The target is a phage protein from Bacillales, or possibly one domain of it.

Target sequence: MTITVNAVRNAVIAKLNTFFPSPAYRKYGEEIAQGFQAPCFFIKLFPVQQTQIMGRRYSRQHTFNVHYFPSTDYSNEEMHSIAEQLYEVLEYITPAAMPVRGTKMKQEIHDSVLHFWVEYSFDVYKPIEETKMQKLEGVDFDNTRDNKIENNETDN

Starting binder sequence: GVEELLEEVEELKEEVENDEGLTRSQAMRRFVRLPYAAQRLLKENPGDGEAEAILEETLETLHETLQAIIDVFPDEFLQ

Structure prediction before any mutation:
């Protein structure tokens, strides 16, 4: 079972909705939504990176910047309180029923916006390609030492 | 007023989309106060249908402006 990018994004949004329910906290993304109403979250998923580790094993990285706009402008106390909650709220998400731990969590407040960073990374495996295995099944290399083969390996 | 706020929001959006020399921080500082100004004007003009229509357009344009700021100025915290 493969955890999709959409499953990861939806799992982040689901965690935010559970602990910061709508309509009190609106959530915005890369799609245009109705208006703009604080307090709200704006969730940015950066381009997903997939890097080969070894063979069929790949690492997939999902980096989010969760922006929070406080209920009143310049409310640092509110933003610090939200940030403390986000460390706990986003520690685990469950895309496709698989818990994934958030890492590299970081907060920054500037320009009256809370920026909360989190990464969700996990390994994915590609299926085995059968083509090379079939070639090995019919191994009859053109060995000019056929007389050696007729000495008949009795060993295993 | 209401009309001046919409003009300010549209100007910011245009400057961001045309990459007119703003830094991310400059764009965000100009952006951040505008939604709160729009919300205050809505509260100050209850039942004024024309003002409400302009402010609704302003808030929609602000959403588009924020999206543009985030798209134009990639976050430097990914290093």
């Amino acid at each position: 079972m493969t955890i999709t990018v959409n499953a990861v994004r939806n799992a982040v949004i689901a965690k935010l909705n559970t602990f910061f329910p709508s309509p009190a906290y609106r959530k915005y993304g890369e799609e245009i939504a109705q208006g703009f109403q604080a307090p709200c979250f704006f969730i940015k998923l950066f381009p997903v990176q997939q890097t080969q580790i070894m063979g069929r094993r790949y690492s997939r990285q999902h980096t989010f910047n969760v922006h929070y706009f406080p209920s009143t402008d310049y409310s640092n106390e509110e933003m610090h309180s939200i940030a403390e909650q986000l460390y706990e709220v986003l520690e685990y998400i469950t895309p496709a029923a698989m818990p994934v731990r958030g890492t590299k969590m970081k907060q920054e407040i500037h320009d009256s916006v809370l920026h909360f960073w989190v990464e969700y990374s996990f390994d994915v495996y590609k299926p085995i390609e059968e083509t090379k295995m079939q070639k090995l099944e019919g191994v009859d290399f053109d060995n000019t030492r056929d007389n050696k083969i007729e000495n008949n390996e009795t060993d295993n | 007023g209401v009309e001046e706020l919409l003009e300010e929001v549209e100007e910011l959006k245009e400057e961001v989309e045309n990459d007119e020399g703003l830094t991310r921080s400059q764009a965000m500082r100009r952006f951040v106060r505008l939604p709160y100004a729009a919300q205050r004007l809505l509260k100050e003009n209850p039942g004024d249908g024309e003002a409400e229509a302009i402010l609704e357009e302003t808030l929609e344009t602000l959403h588009e402006t924020l999206q543009a700021i985030i798209d134009v100025f990639p976050d430097e915290f990914l290093q």

All structures and effects on binding described here come from computational prediction, not from laboratory measurement.

## Variant 1: S25Q/L59I

S25Q/L59I scores below the starting design. Originally, binder S25 hydrogen-bonds to target D111, and binder L59 rests against target G35 and F36. Glutamine may be too long to repeat the serine's bond, and β-branched isoleucine suits a helix less well than leucine. The variant has no reliable placement, so these remain inferences.

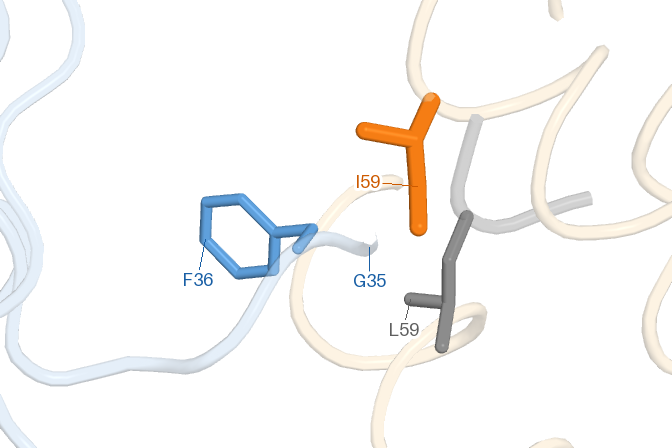
L59I beside target G35 and F36, with the old side chain gray, the new one orange and target residues blue. These views use one predicted model apiece and draw its polar contacts as dashes; the text goes by what most predictions agree on, which may be fewer bonds.

## Variant 2: R24F/F31S

With R24F/F31S, predicted affinity decreases sharply. Binder R24 hydrogen-bonds to target H110 and H115, while binder F31 meets the rings of target F36 and F69. The mutations remove a hydrogen-bond donor from one site and an aromatic ring from the other. Either loss could explain why no clear complex emerges.

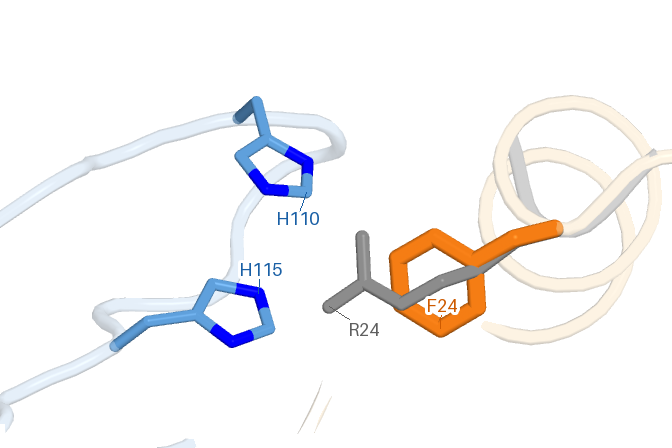
R24F overlaid on the earlier pose, near target H110 and H115.

## Variant 3: R24Q/Y36I

R24Q/Y36I is far inferior by the score. Binder Y36 lies against target A38, T72 and D73 and hydrogen-bonds to the backbone of target P70. Isoleucine offers neither its flat ring nor its hydroxyl, and glutamine may fall short of the histidines that binder R24 reaches. The variant's position on the target is uncertain.

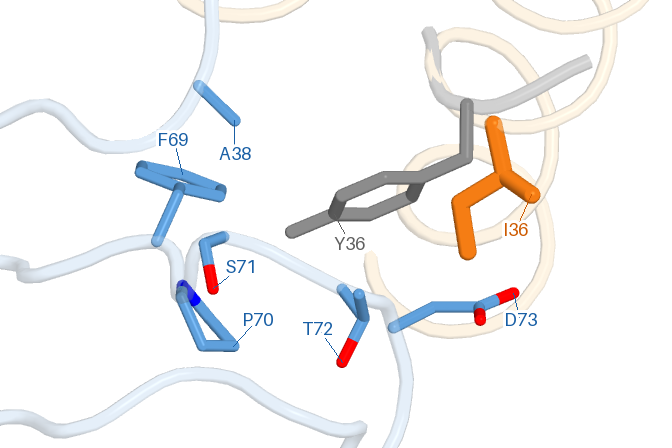
Y36I overlaid on the earlier pose, among target A38, P70, T72 and D73.

## Variant 4: R40K/F77Y

By the model, R40K/F77Y is less likely to bind than the starting design. Binder R40 has no stable contact, whereas binder F77 touches target E108 and W117. Both mutations are conservative, keeping a positive charge and an aromatic ring, yet the complex is poorly defined. The contacts do not explain the decline.

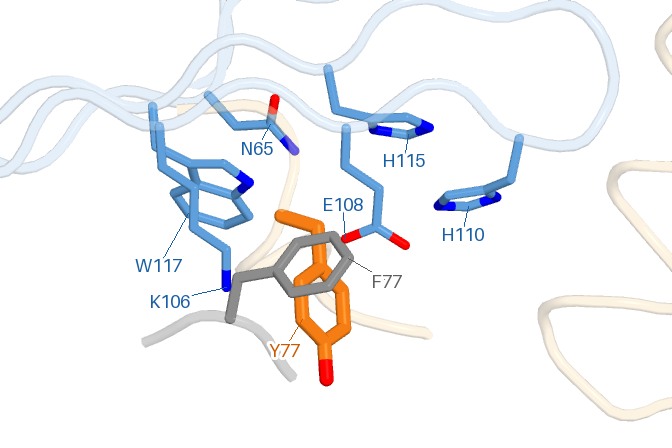
F77Y overlaid on the earlier pose, near target E108, H115 and W117.

## Variant 5: Y36Q/L59I

Y36Q/L59I scores far below the starting design and yields no dependable pose. Glutamine can donate a hydrogen bond, but it lacks the broad ring that binder Y36 lays against target A38, T72 and D73. Isoleucine also reshapes the contact with target G35 and F36, so the cost may be shared.

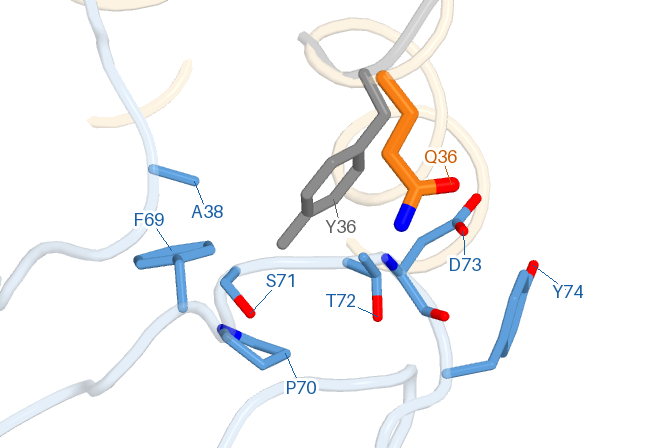
Y36Q overlaid on the earlier pose, among target A38, P70, T72 and D73.

## Variant 6: S25G/I70E

Predicted affinity falls steeply with S25G/I70E. Binder I70 sits against target F42, K44 and H67. Glutamate might pair with the lysine, but it would also press a charge against the phenylalanine. Glycine gives up the side-chain bond to target D111 and tends to loosen a helix. No trustworthy structure separates these possibilities.

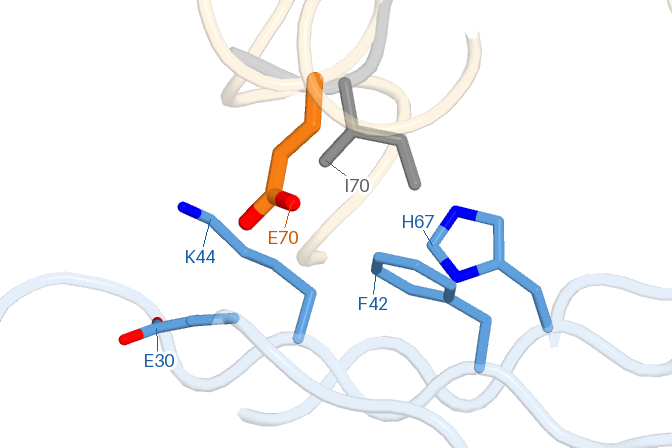
I70E overlaid on the earlier pose, facing target F42, K44 and H67.

## Variant 7: R24S/Q67N

The model rates R24S/Q67N much less likely to bind and cannot place it firmly. Both side chains stay polar but shorten. Serine probably cannot span the distance from binder position 24 to target H110 and H115, and asparagine may pull back from target E30 and F42, which binder Q67 touches.

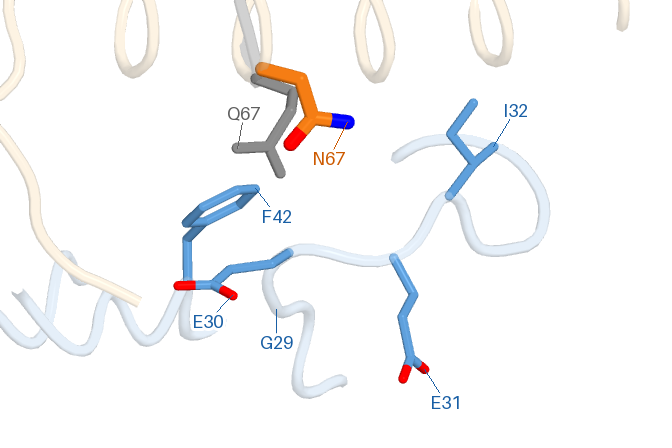
Q67N overlaid on the earlier pose, near target E30 and F42.

## Variant 8: P74E/F77H

P74E/F77H is superior by the score and becomes the working design. Binder P74 has no lasting contact, but glutamate in its place lies against target F46 and H67 and hydrogen-bonds to target N65 and H67. Replacing proline also restores a backbone NH, which may steady the end of helix 3.

Binder H77, unlike the phenylalanine before it, holds no contact, and binder L78 leaves target W117. The gains at position 74 plausibly outweigh these losses, though neither mutation is tested alone.

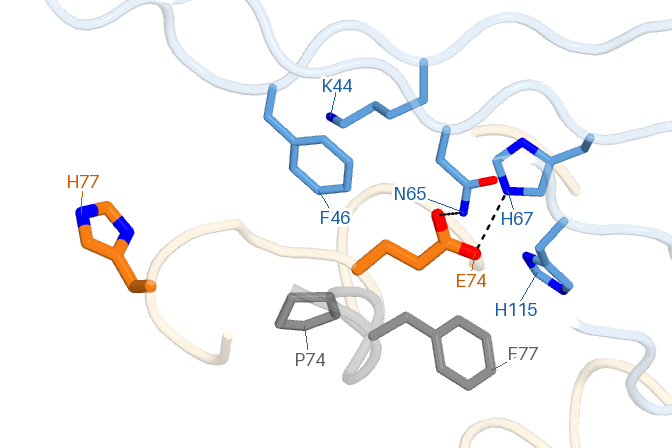
F77H and P74E near target F46, N65 and H67, with the old binder overlaid on the new pose.

## Variant 9: Q39L/L66F/I70V

Q39L/L66F/I70V scores far below the working design, with no well-defined complex. Binder L66 fits among target F36, F42 and F69, where a rigid phenylalanine may crowd the rings. Valine trims the neighboring contact of binder I70. Leucine removes the polar end of binder Q39, which only grazes target Q37 and A38.

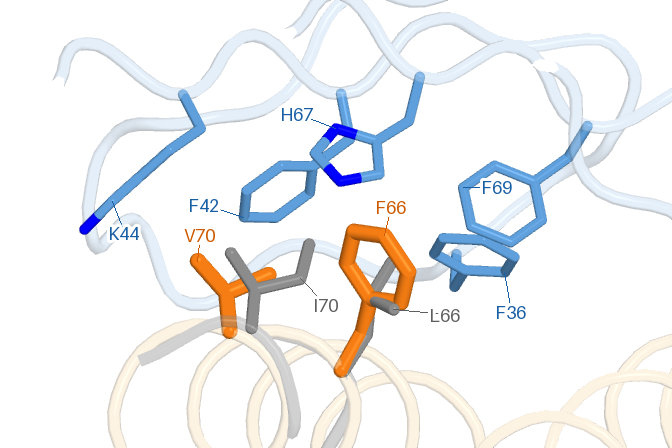
L66F and I70V overlaid on the earlier pose, against target F36, F42, H67 and F69.

## Variant 10: R24L/Y36M/L59M

For R24L/Y36M/L59M, predicted affinity decreases greatly. In the working design, binder R24 only brushes target H110, and binder L59 touches just target G35. Binder Y36 has more to lose, since methionine cannot reproduce its ring or its bond to the backbone of target P70. This is a plausible cause, but the variant's pose is unresolved.

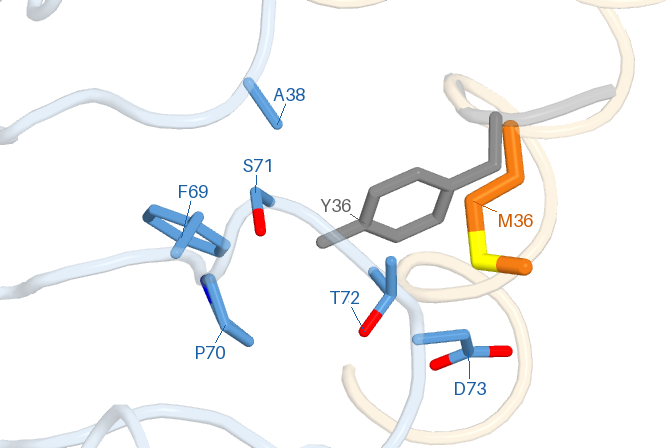
Y36M overlaid on the earlier pose, among target A38, P70, T72 and D73.

## Variant 11: Y36F/H63F/E74P

Y36F/H63F/E74P is markedly inferior by the score and finds no settled position. Each mutation removes hydrogen-bonding groups. Binder Y36 loses the hydroxyl that presumably bonds to target P70, and binder H63 loses its ring nitrogens beside target Y28. Restoring proline at binder position 74 gives up the bonds to target N65 and H67.

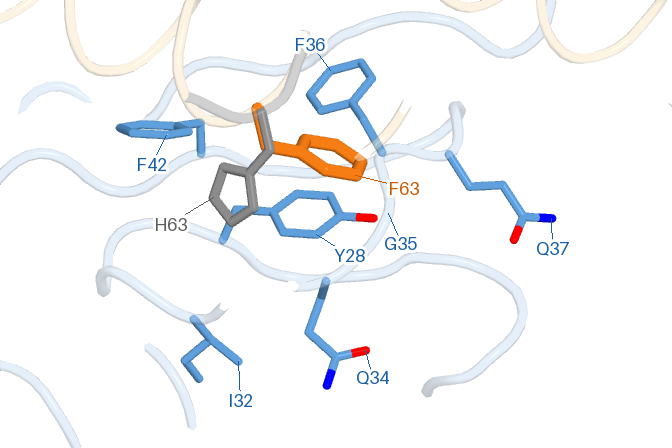
H63F overlaid on the earlier pose, near target Y28, G35 and F42.

## Variant 12: Y36W/E60P/Q79R

Y36W/E60P/Q79R is much less likely to bind, by the model. Tryptophan is bulkier than binder Y36 and places its hydrogen-bond donor differently. Binder E60 merely skims target Q34 and G35, but proline there could kink helix 3, which carries much of the interface. Binder Q79 has no regular partner. The predicted complex is too uncertain to assign a cause.

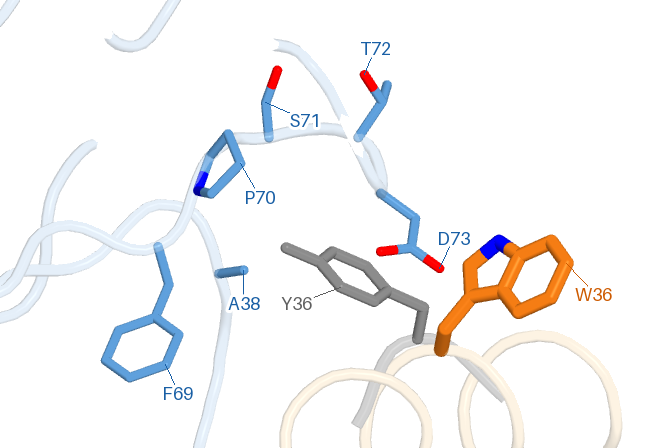
Y36W overlaid on the earlier pose, among target A38, P70, T72 and D73.

## Variant 13: L59F/Q67N/I70W

L59F/Q67N/I70W lowers predicted affinity substantially, although contacts spread. Binder F59 adds target F36 and Q37 to the G35 contact, and binder N67 trades target F42 for a bond to the backbone of target E30. Binder W70 keeps the isoleucine's partners, reaches target I43, F46 and N65, and hydrogen-bonds to target H67.

Meanwhile, binder S25 loses its bond to target D111, and binder E74 loses those to target N65 and H67. The larger rings may shift the binder enough to break these polar pairings.

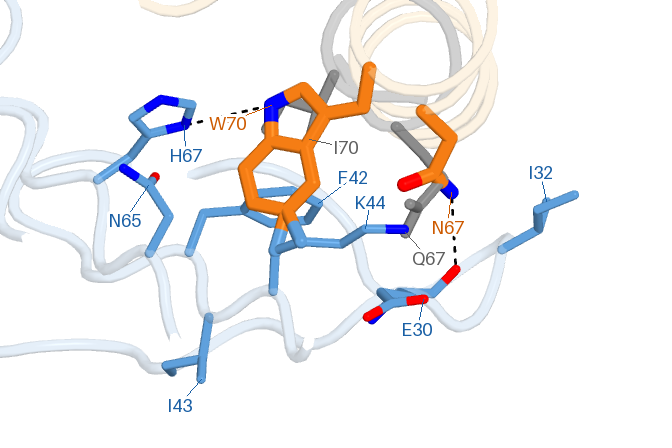
I70W and Q67N near target E30, F42, K44, N65 and H67.

## Variant 14: R24N/E60Q

R24N/E60Q scores far below the working design and lacks a convincing pose. Binder R24 makes only glancing contact with target H110, as binder E60 does with target Q34 and G35. Both mutations remove a charge, and asparagine is less favorable in a helix, but such light contacts do not account for so large a drop.

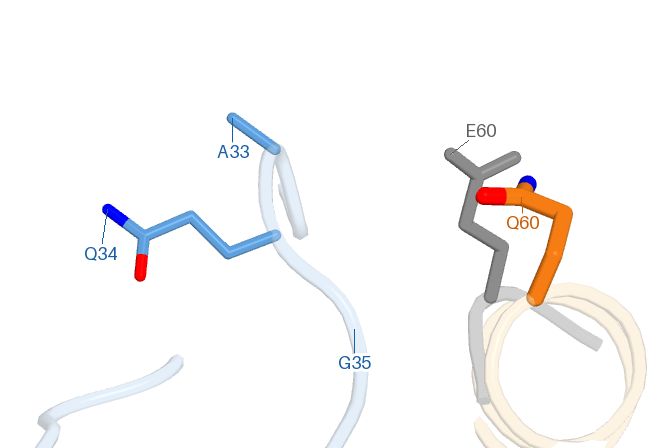
E60Q beside target A33, Q34 and G35.

## Variant 15: Y36M/L66Q

By the score, Y36M/L66Q is far inferior. Glutamine would put a polar amide where binder L66 nestles among target F36, F42 and F69, probably without a partner to compensate for shedding water. Methionine again forfeits the tyrosine's bond to target P70. The model offers no secure arrangement for the variant.

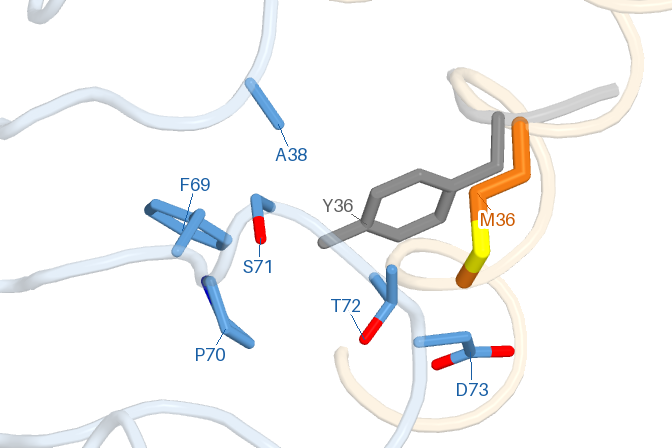
Y36M overlaid on the earlier pose, near target A38, F69, P70 and D73.

## Variant 16: E14R/L59Q/H77Y

With E14R/L59Q/H77Y, predicted affinity increases greatly, and this becomes the working design. Where binder H77 has no persistent contact, tyrosine lies against target F46, N65, H67, H115 and W117 and hydrogen-bonds to H67. Binder Q59 keeps the contact with target G35, and binder position 14 stays clear of the target.

Binder L62, H63 and I70 gain contacts with target F36, F42 and F46, respectively, while binder E74 gives up its hydrogen bonds. The tyrosine seems the likeliest contributor, as its ring and hydroxyl suit this mixed aromatic and polar patch, but it is not isolated. It also appears in the lower-scoring variant 4, alongside binder P74 and K40, so any benefit probably depends on context.

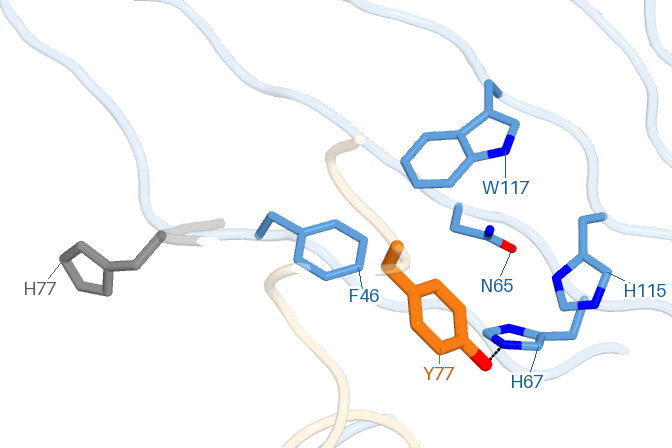
H77Y against target F46, N65, H67, H115 and W117, with the old binder overlaid on the new pose.

## Variant 17: M28F/F31L/E74D

The model finds M28F/F31L/E74D far less likely to bind than the working design. Binder E74 touches target F46 and P47. Aspartate keeps F46 and adds a salt bridge to target K44 and hydrogen bonds to target N65, H67 and H115.

However, binder position 28 loses target D111 and V113, and binder position 31 loses target F36 and F69. Binder Q39, H63 and I70 also shed contacts. The new polar bonds apparently cannot make up for the lost packing.

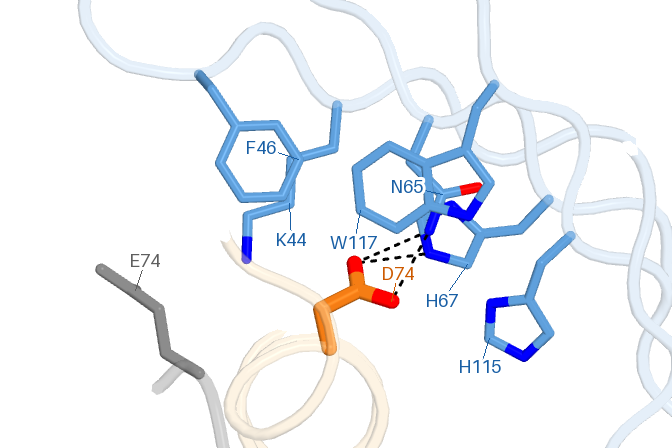
E74D near target K44, F46, N65, H67 and H115, with the old binder overlaid on the new pose.

## Variant 18: Y36F/T58I/E60K

Y36F/T58I/E60K scores far below the working design, and its placement is doubtful. Binder T58 has no consistent contact, and binder E60 hardly reaches target A33 and G35. Phenylalanine keeps the ring of binder Y36 but not the hydroxyl, which hints that the bond to target P70 matters. The charge reversal or the added isoleucine could also contribute.

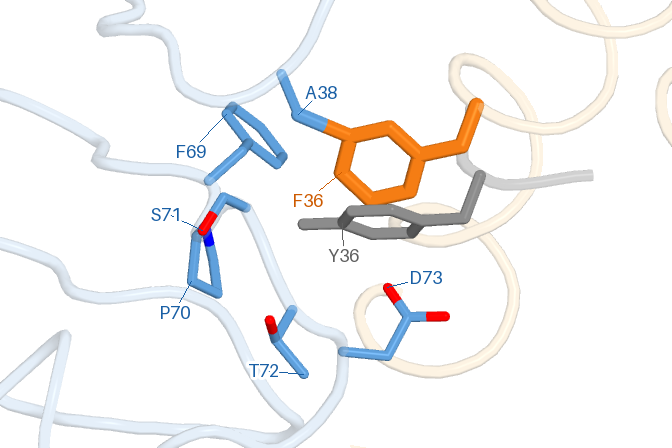
Y36F among target A38, P70, T72 and D73.

## Variant 19: R33N/I70F/Y77R

Predicted affinity drops heavily with R33N/I70F/Y77R, and no reliable complex results. Binder R33 makes no sustained contact, but binder I70 and Y77 both meet target F46 and H67. Phenylalanine may be too bulky at position 70, while arginine replaces the closely fitted tyrosine ring with a flexible, charged chain.

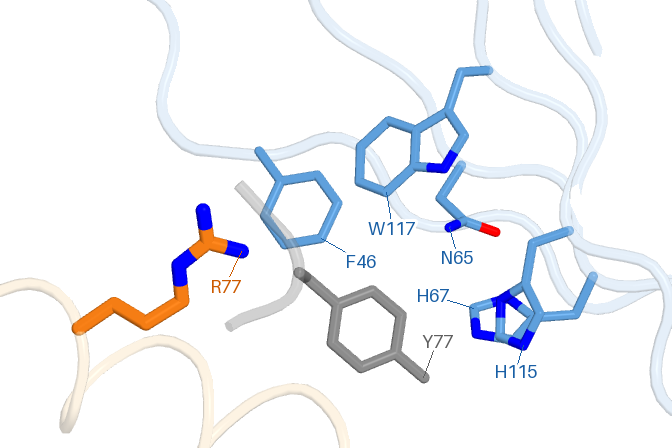
Y77R overlaid on the earlier pose, near target F46, N65, H67, H115 and W117.

## The resulting design

Variant 16 is the best overall. It differs from the starting design by E14R/L59Q/P74E/F77Y, scores far above it, and has a confidently predicted interface.

Final binder sequence: GVEELLEEVEELKREVENDEGLTRSQAMRRFVRLPYAAQRLLKENPGDGEAEAILEETQETLHETLQAIIDVFEDEYLQ

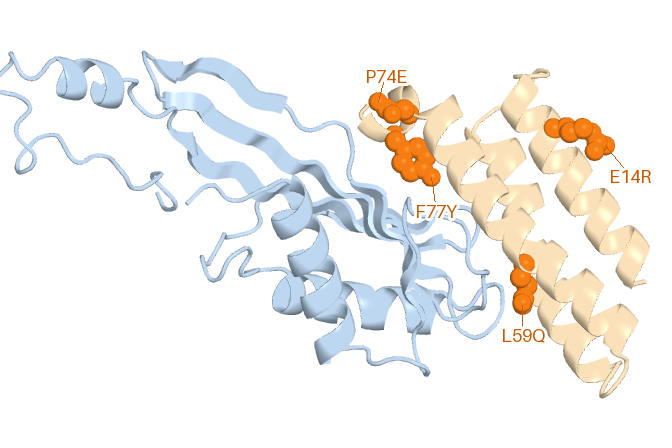
The final complex, with the target pale blue, the binder pale orange and side chains that differ from the start as orange spheres.

## What the target wants

The predictions favor a nonpolar core against target F36, F42 and F69, supplied by an aromatic ring at binder position 31 and medium-sized aliphatic side chains at 62, 66 and 70. Binder M28 and P35 extend this packing.

They also favor a tyrosine on either side. Binder Y36 bonds to the backbone of target P70, and every variant replacing it scores far lower, though always with other mutations. Binder Y77 covers the strand surface around target F46, H67 and W117, with glutamate at binder position 74 nearby.

Polar side chains complete the modelled fit. Binder S25 and R29 engage target D111, binder D71 pairs with target K44, and binder H63 and Q67 bond to the backbone of the target loop from G29 to G35. Binder R24 is worth retaining cautiously: it has no firm final contact, yet every variant replacing it fares badly.

The predictions argue against bulky rings or polar groups at binder positions 66 and 70, proline within helix 3, and trading established packing for extra hydrogen bonds. Because the mutations come in combinations, these preferences are inferences about the interface rather than proven effects of single residues.